Mutations at the interface between a minibinder and Nodulation protein L

The target is Nodulation protein L, a rhizobial acetyltransferase, and the sequence used here may cover only one domain. The site combines the N-terminal helix with neighbouring loops and strands, and presents a mixture of nonpolar side chains, charged groups and exposed backbone.

Target sequence: MAMSEKQKMLAGELYYPGDPEILADQAAAKAWMVRYNAALAASPDERRALLAERLASAGAGAVIRPPFHCDYGYNIHLGKGAFLNFNCVILDVVEVHIGAGAQIGPAVQLYTADHPRDPEARRSGVEFGRPIHIGRNVWVGGGAIILPGVTVGDDAVIGAGSVVTRDVPAGATVVGNPARIR

Starting binder, 91 residues: SVSLKGLTLAQRYRALRRAFRRQNGRSGDGDDDDDDDEVDEILAAVRRAISKAPPDSPKAKRLRELLRAFYAAENASEALAYLRQLREILR

The predicted pose of the binder on its target:
């Protein structure tokens, strides 16, 4: 049986993002985001119910402050007590994991979406994703950008405004663009 | 075995976490986060391993094949069988 474009996407393989099933998922995510972002003044329990409706998982006490934007939602995993501040953006073509107790500053951007480096392949329209993993008790400063495929180890600190292009060791502090261990 | 057809991806993950608890001898259908996290942790580790490995490595190819089968599975027993195979390769 041939694999669908959505199955390829979820597996981290090359896929065509113009596939009707994928476009329908994006439309559903947009509809969900309208509801979620209208819930700024709702109770924490109401917002958690909306997260549980769409996200792959949301541990007890997990919080995302609206406004929030994502590609799909269903590839996002939040650990217990993970906290995302205002205006975060997650391009969750494949998994984004945010560990227990992680504190994500406002306007942080997490990109799993990636493109072939070969110009011909890129012209064909195929894309792929590389997962992002943020460990337990990580602090990501506001305005930071984390690129596809990055793993941030437990207890690490990402300085505000940093562009994280490589893995960050557990307990390390990185700053800058590109981010480097301080 | 619980059917996965027609479920949203979020509903699919919830069904799989519930079925995983049952197959591992856990009682009830409670909201124990420790049990729920294990399916998520296996998938996270698999995806990291694929991302970090050389593109042509036999291990990465095998992981991708099983991950595709996991998402294509039409019932929980089938999906969880693939999840276990993925877990074994990571050990």
């Amino acid at each position: 049986m041939a694999m669908s474009e959505k199955q390829k996407m979820l597996a981290g393989e090359l896929y065509y993002p113009g596939d009707p099933e994928i476009l329908a998922d994006q439309a559903a995510a947009k509809a969900w985001m309208v509801r979620y972002n209208a819930a700024l003044a709702a109770s924490p329990d109401e917002r958690r119910a909306l997260l549980a409706e769409r996200l792959a998982s949301a541990g007890a006490g997990a919080v995302i402050r609206p406004p929030f934007h994502c590609d799909y939602g269903y590839n996002i995993h939040l650990g217990k007590g993970a906290f995302l501040n205002f205006n975060c953006v997650i391009l969750d073509v494949v998994e984004v994991h945010i560990g227990a107790g992680a504190q994500i500053g406002p306007a942080v951007q997490l990109y799993t979406a990636d493109h072939p480096r070969d110009p011909e392949a890129r012209r064909s329209g195929v894309e792929f994703g590389r997962p992002i993993h943020i460990g337990r008790n990580v602090w990501v400063g506001g305005g930071a950008i984390i690129l596809p495929g990055v793993t941030v180890g437990d207890d690490a600190v990402i300085g505000a405004g940093s562009v994280v292009t490589r893995d960050v060791p557990a307990g390390a502090t990185v700053v800058g663009n590109p981010a480097r261990i301080r | 075995s619980v059917s996965l057809k027609g479920l949203t991806l979020a509903q699919r993950y919830r069904a799989l976490r519930r079925a995983f608890r049952r197959q591992n001898g856990r009682s009830g259908d409670g909201d124990d986060d420790d049990d729920d996290d294990e399916v998520d942790e296996i998938l996270a580790a698999v995806r990291r391993a694929i991302s970090k490995a050389p593109p042509d490595s036999p291990k990465a190819k095998r992981l991708r094949e099983l991950l595709r089968a996991f998402y294509a599975a039409e019932n929980a027993s089938e999906a969880l069988a693939y999840l276990r195979q993925l877990r074994e390769i990571l050990r």

All structures and outcomes below come from a computed model, so they are plausible predictions that no experiment has checked.

Three binder helices form the starting interface. In helix 1, L9 rests on target L10 and Y74, while R17 hydrogen-bonds to the backbone of target A56. Helix 2 runs past target E95, P131 and H133 toward D167, and helix 3 covers target M3, L10, A11 and E13. Each variant is built on and compared with the reference, the best design up to that point.

The first variant is D34E/R64N. Binder loop residue D34 only grazes target K80, and R64 in helix 3 lies against target E13. The pair is predicted to be severely damaging, and the model finds no reliable placement for the binder. Removing a long, positive side chain from beside a glutamate is the likelier cause, since D34E is conservative, but the two effects are not separated.

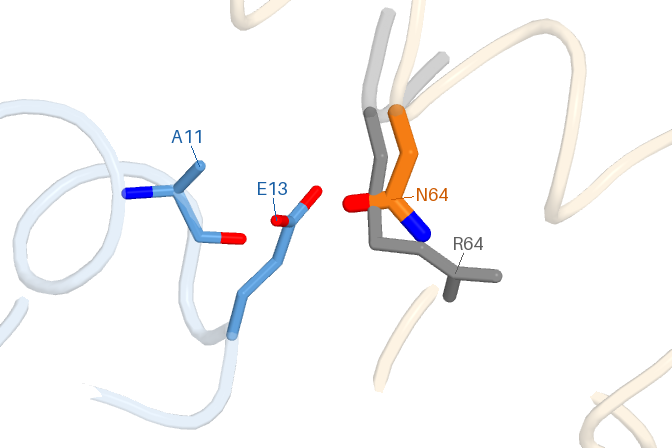
Binder mutation R64N near target A11 and E13, with the old side chain in gray, the new one in orange and target residues in blue. These views use one predicted model apiece and draw its polar contacts as dashes; the discussion ignores those that don't recur across predictions.

L67F replaces a helix 3 leucine that sits on target A11. It is predicted to be damaging and leaves the binding geometry uncertain. Packing against an alanine brings a side chain close to the target's helix, where there may be too little room for a rigid aromatic ring.

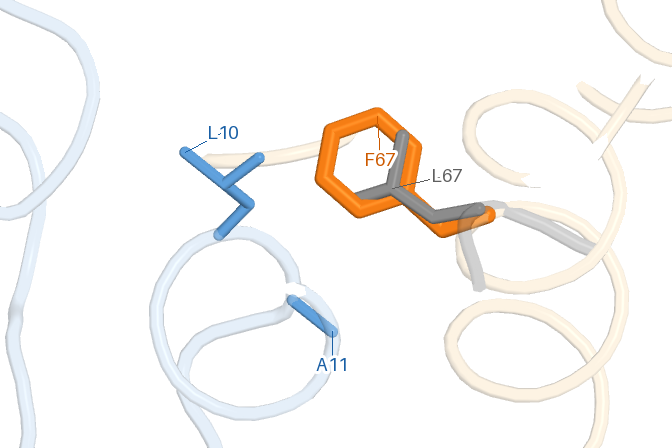
Binder mutation L67F beside target L10 and A11.

A10K/D34W/K52N alters three regions. Binder A10 in helix 1 skims target residues 52 to 55, and D34 lightly touches target K80. K52 in helix 2 hydrogen-bonds to the backbone of target G149 and forms a salt bridge with target D167. This combination is predicted to be very damaging, with no dependable docked structure. Asparagine has neither the reach nor the charge of lysine, which may explain the result, although the two enlarged side chains could also interfere.

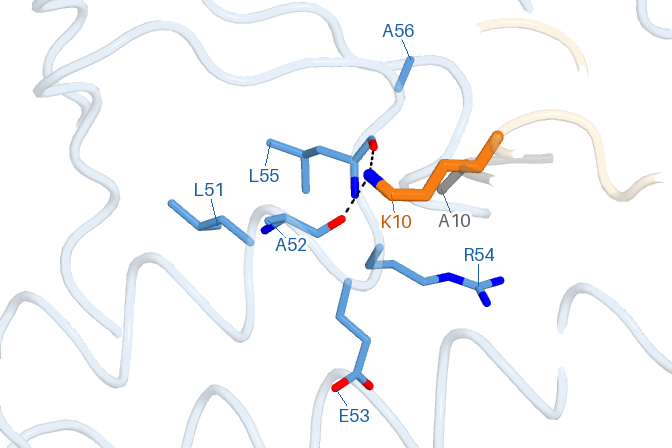
Binder mutation A10K alongside target L51 through A56.

D35E lengthens an acidic binder loop residue that has no persistent contact with the target. The mutation is predicted to be tolerated, with essentially no change, and the starting design remains the reference. Glutamate finds no lasting partner either, as might be expected when the same charge is kept at an unengaged position.

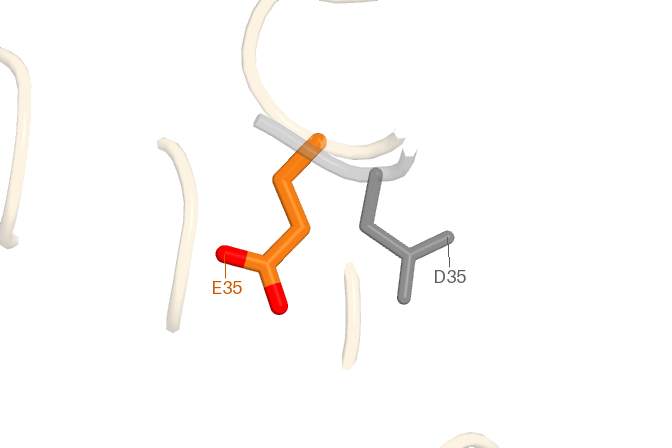
Binder mutation D35E, with no target residue near enough to show.

R48L removes a helix 2 arginine that lies across target H133 and T151 and hydrogen-bonds to the histidine. Its predicted effect is severely damaging, and the binder can no longer be placed with confidence. A short, branched leucine may be unable to follow the surface that the long, flexible arginine covers.

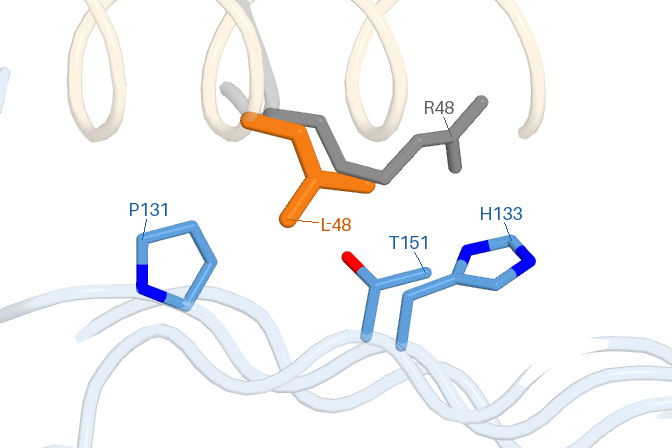
Binder mutation R48L near target P131, H133 and T151.

D40N/R68M neutralizes two binder charges. D40 in helix 2 hydrogen-bonds to target S57, while R68 in helix 3 contacts target M3, A11 and E13 and pairs with the charge of E13. The variant is predicted to be advantageous and becomes the reference. N40 hydrogen-bonds to target H77 and H97. M68 gives up the salt bridge but keeps all three packing partners and adds target K8, and elsewhere binder D35 gains a salt bridge to target K80. An amide can both donate and accept hydrogen bonds, which may suit the histidines, and methionine plausibly preserves the useful nonpolar length of arginine. Either mutation could carry the gain.

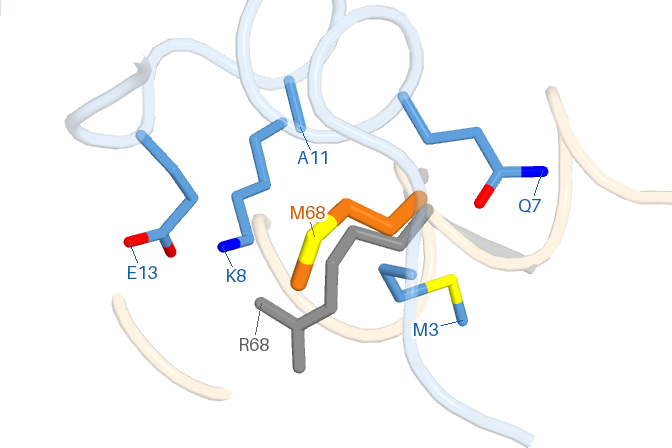
Binder mutation R68M among target M3, Q7, K8, A11 and E13.

D34P changes the loop aspartate, which in this reference just brushes target A58 and G59. The substitution is predicted to be damaging and is not kept. Proline settles against target S57, A58 and G59, so the contacts alone do not explain the result. The lost charge or a more restricted loop backbone might offset the added packing.

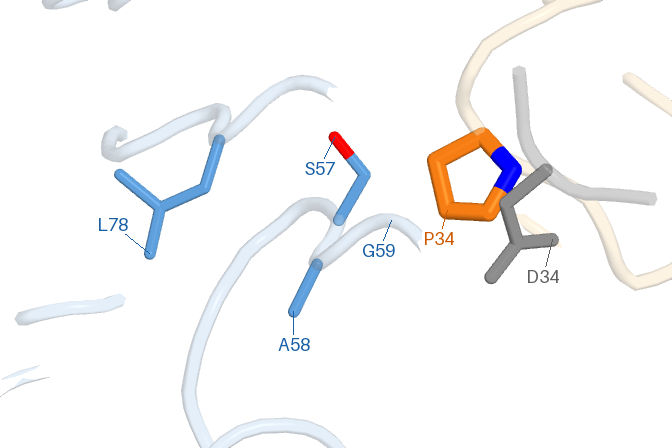
Binder mutation D34P near target S57, A58, G59 and L78.

R47A truncates a helix 2 arginine that hydrogen-bonds to the backbone of target L10, contacts target P131 and forms a salt bridge with target E95. It is predicted to be strongly advantageous and is carried forward. Alanine still touches target E95 and P131, and new contacts appear around it: binder N40 hydrogen-bonds to target S57, binder A44 meets target H97, and binder Y71 hydrogen-bonds to target E95. The likely interpretation is that the bulky arginine, despite its own favorable interactions, keeps the surrounding surfaces from seating closely.

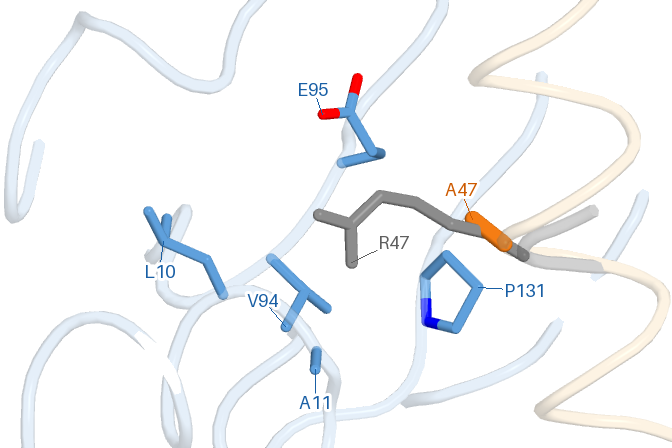
Binder mutation R47A with target L10, A11, V94, E95 and P131.

A47L/R48N changes that alanine, which faces target E95 and P131, and the adjacent arginine, which rests on target H133 and T151. Together the mutations are predicted to be damaging. L47 reaches the same partners as alanine, while N48 exchanges the arginine's packing for a hydrogen bond to target T151. Renewed bulk at 47, reduced coverage at 48 or both may be responsible.

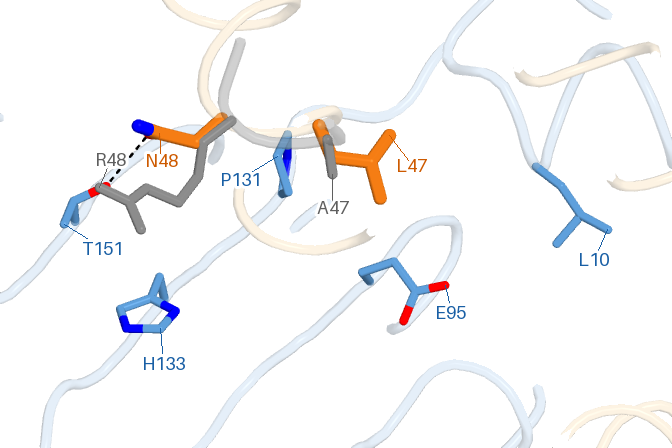
Binder mutations A47L/R48N near target L10, E95, P131, H133 and T151.

Both mutations in R64E/A69G lie in helix 3, where R64 now forms a salt bridge with target E13 and A69 has no regular target partner. The variant is predicted to be highly damaging, and no trustworthy complex emerges. Glutamate would probably repel target E13, and glycine may additionally destabilize the helix.

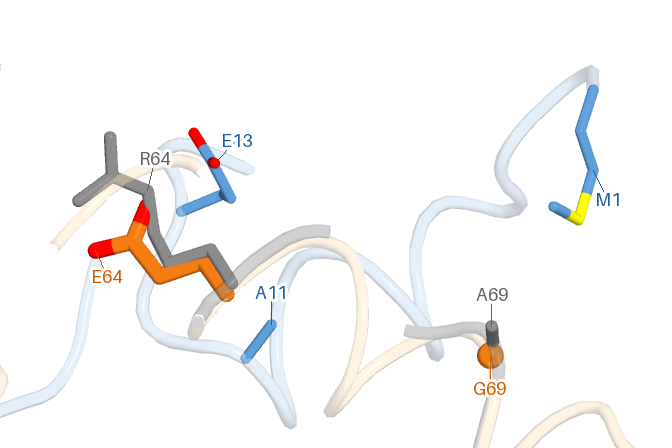
Binder mutations R64E/A69G laid onto the reference pose, with target M1, A11 and E13.

A47Y/K52Y/L67D replaces the binder alanine against target E95 and P131, the lysine bonded to target G149 and D167, and the leucine on target A11. The predicted outcome is severely damaging, with the binder's position unresolved. Each mutation has a plausible cost: crowding at 47, a lost salt bridge at 52 and a charge against a nonpolar surface at 67.

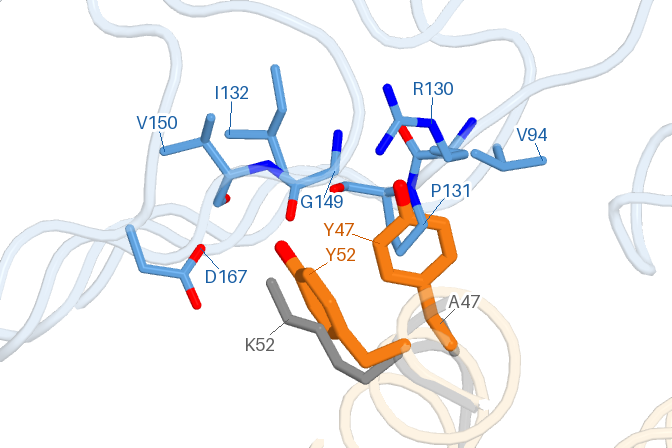
Binder mutations A47Y/K52Y laid onto the reference pose, with target V94, R130, P131, I132, G149, V150 and D167.

R48M/S57D changes the arginine lying on target H133 and T151, along with the binder's own S57, a loop residue without stable target contacts. This pair is predicted to be advantageous and becomes the reference. M48 packs against target P131 and I132, binder S51 gains a hydrogen bond to target R130, and D57 stays unengaged. The contacts point to methionine, whose unbranched chain may reach nonpolar surface that leucine and asparagine cannot. An indirect contribution from D57 remains possible, however, and leucine was tested in a different background.

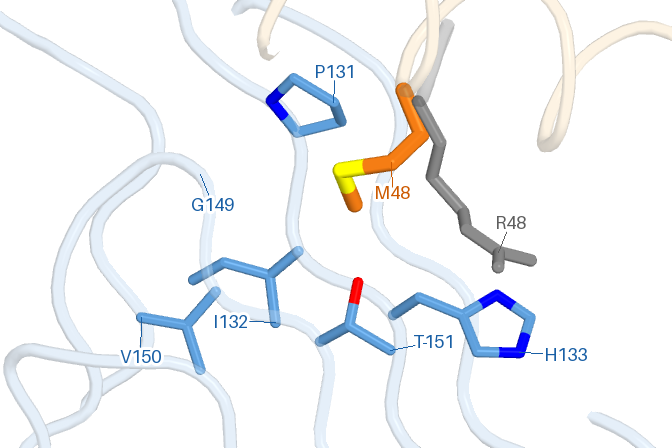
Binder mutation R48M near target P131, I132, H133, G149, V150 and T151.

Y13K/F20W/D34P involves helix 1 and the loop after it. Binder Y13 leans on target A56, F20 has no sustained target contact, and D34 now forms a salt bridge with target K80. The combination is predicted to be advantageous, and all three mutations are retained. K13 hydrogen-bonds to target N75 and the backbone of target Y74, and forms a salt bridge with target E95. W20 remains off the interface, and P34 again lies on target S57, A58 and G59. Binder D35 gains packing on target G99 and A100 and a hydrogen bond to the A100 backbone.

In exchange, binder A10 leaves target R54, and binder S51 and Y71 lose their hydrogen bonds to target R130 and E95, respectively. Lysine may help by giving target E95 a positive partner without crowding helix 2, although no variant isolates it. Because D34P alone is damaging in an earlier reference, proline may either suit this new context or be offset by its companions.

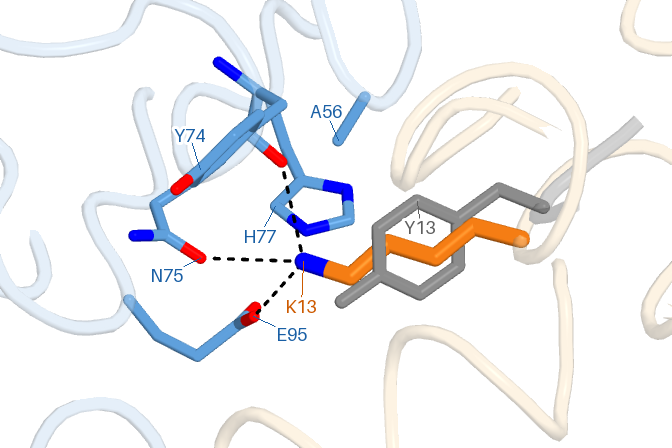
Binder mutation Y13K with target A56, Y74, N75, H77 and E95.

In D33Q/D35R/K52H, the replaced binder loop residues are D33, which is marginally in contact with target K80, and D35, which engages target G99 and A100 and forms a salt bridge with target R136. K52 holds target G149 and D167. The variant is predicted to be strongly damaging. Neither Q33 nor R35 keeps a steady partner, and H52 only skims target G149, T151 and D167. Binder D36 also loses its salt bridge to target R136. Binder S51 trades packing on target R130 for a hydrogen bond, and Y71 regains its bond to target E95. These bonds apparently cannot make up for broken charge pairing in two regions, and R35 may also repel target R136.

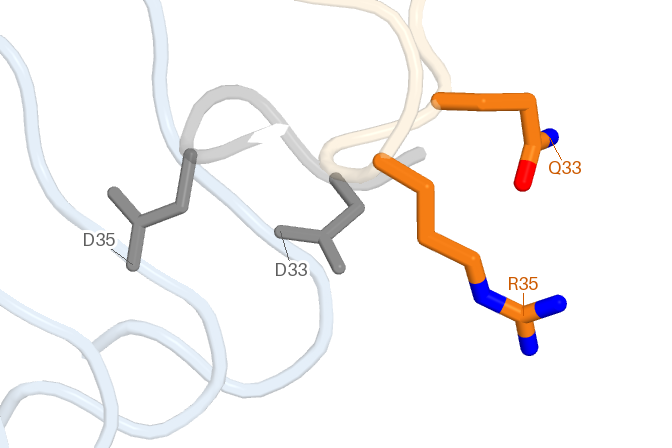
Binder mutations D33Q/D35R, with the old binder laid onto the new pose and no target residue near enough to show.

P34V/A47L/Y71L substitutes the binder proline on target residues 57 to 59, the alanine facing target E95 and P131, and the helix 3 tyrosine on target L10. It is predicted to be very damaging. All three positions keep their partners, and both leucines also reach target A11. However, binder R17 and D35 lose their hydrogen bonds to the backbones of target A56 and A100, and D35 comes away from target G99. Extra bulk at 47 may shift the binder, consistent with the other variants there, though the other two mutations could contribute.

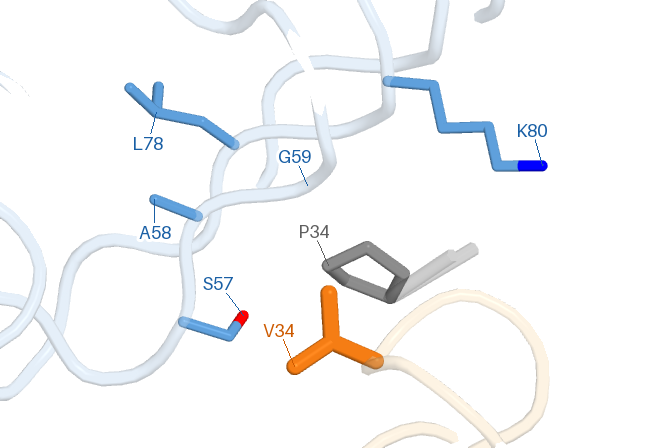
Binder mutation P34V near target S57, A58, G59, L78 and K80.

The best design overall is Y13K/F20W/D34P/D40N/R47A/R48M/S57D/R68M. It is predicted to be far better than the starting binder, and its interface is modelled with confidence.

Final sequence: SVSLKGLTLAQRKRALRRAWRRQNGRSGDGDDDPDDDEVNEILAAVAMAISKAPPDDPKAKRLRELLMAFYAAENASEALAYLRQLREILR

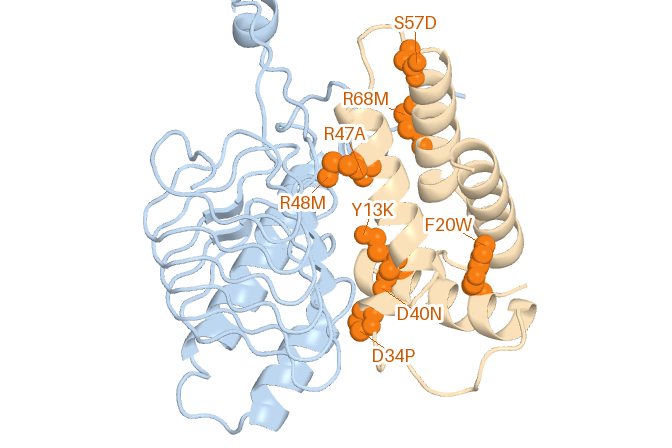
The whole final complex, with the target in pale blue, the binder in pale orange and side chains that differ from the start as orange spheres.

The predictions favor a closely seated helix 2, with a small residue at binder position 47 against target E95 and P131, a flexible nonpolar chain at 48 near target P131 and G149, and a neutral amide at 40 for target S57 and H77. Around the target's N-terminal helix they favor nonpolar packing from binder L9, L67, M68 and Y71. Complementary charges complete the interface: positive side chains at binder 13, 52 and 64 face target E95, D167 and E13, respectively, and acidic ones at 35 and 36 face target R136. Binder R17 adds a hydrogen bond to the target backbone.

Single mutations argue against arginine at binder 47, leucine at 48 and phenylalanine at 67, and advise caution with proline at 34 outside its final context. Combined mutations suggest, less directly, avoiding other bulky residues at 47, a charge at 67, and removal or reversal of the charges at 35, 52 and 64.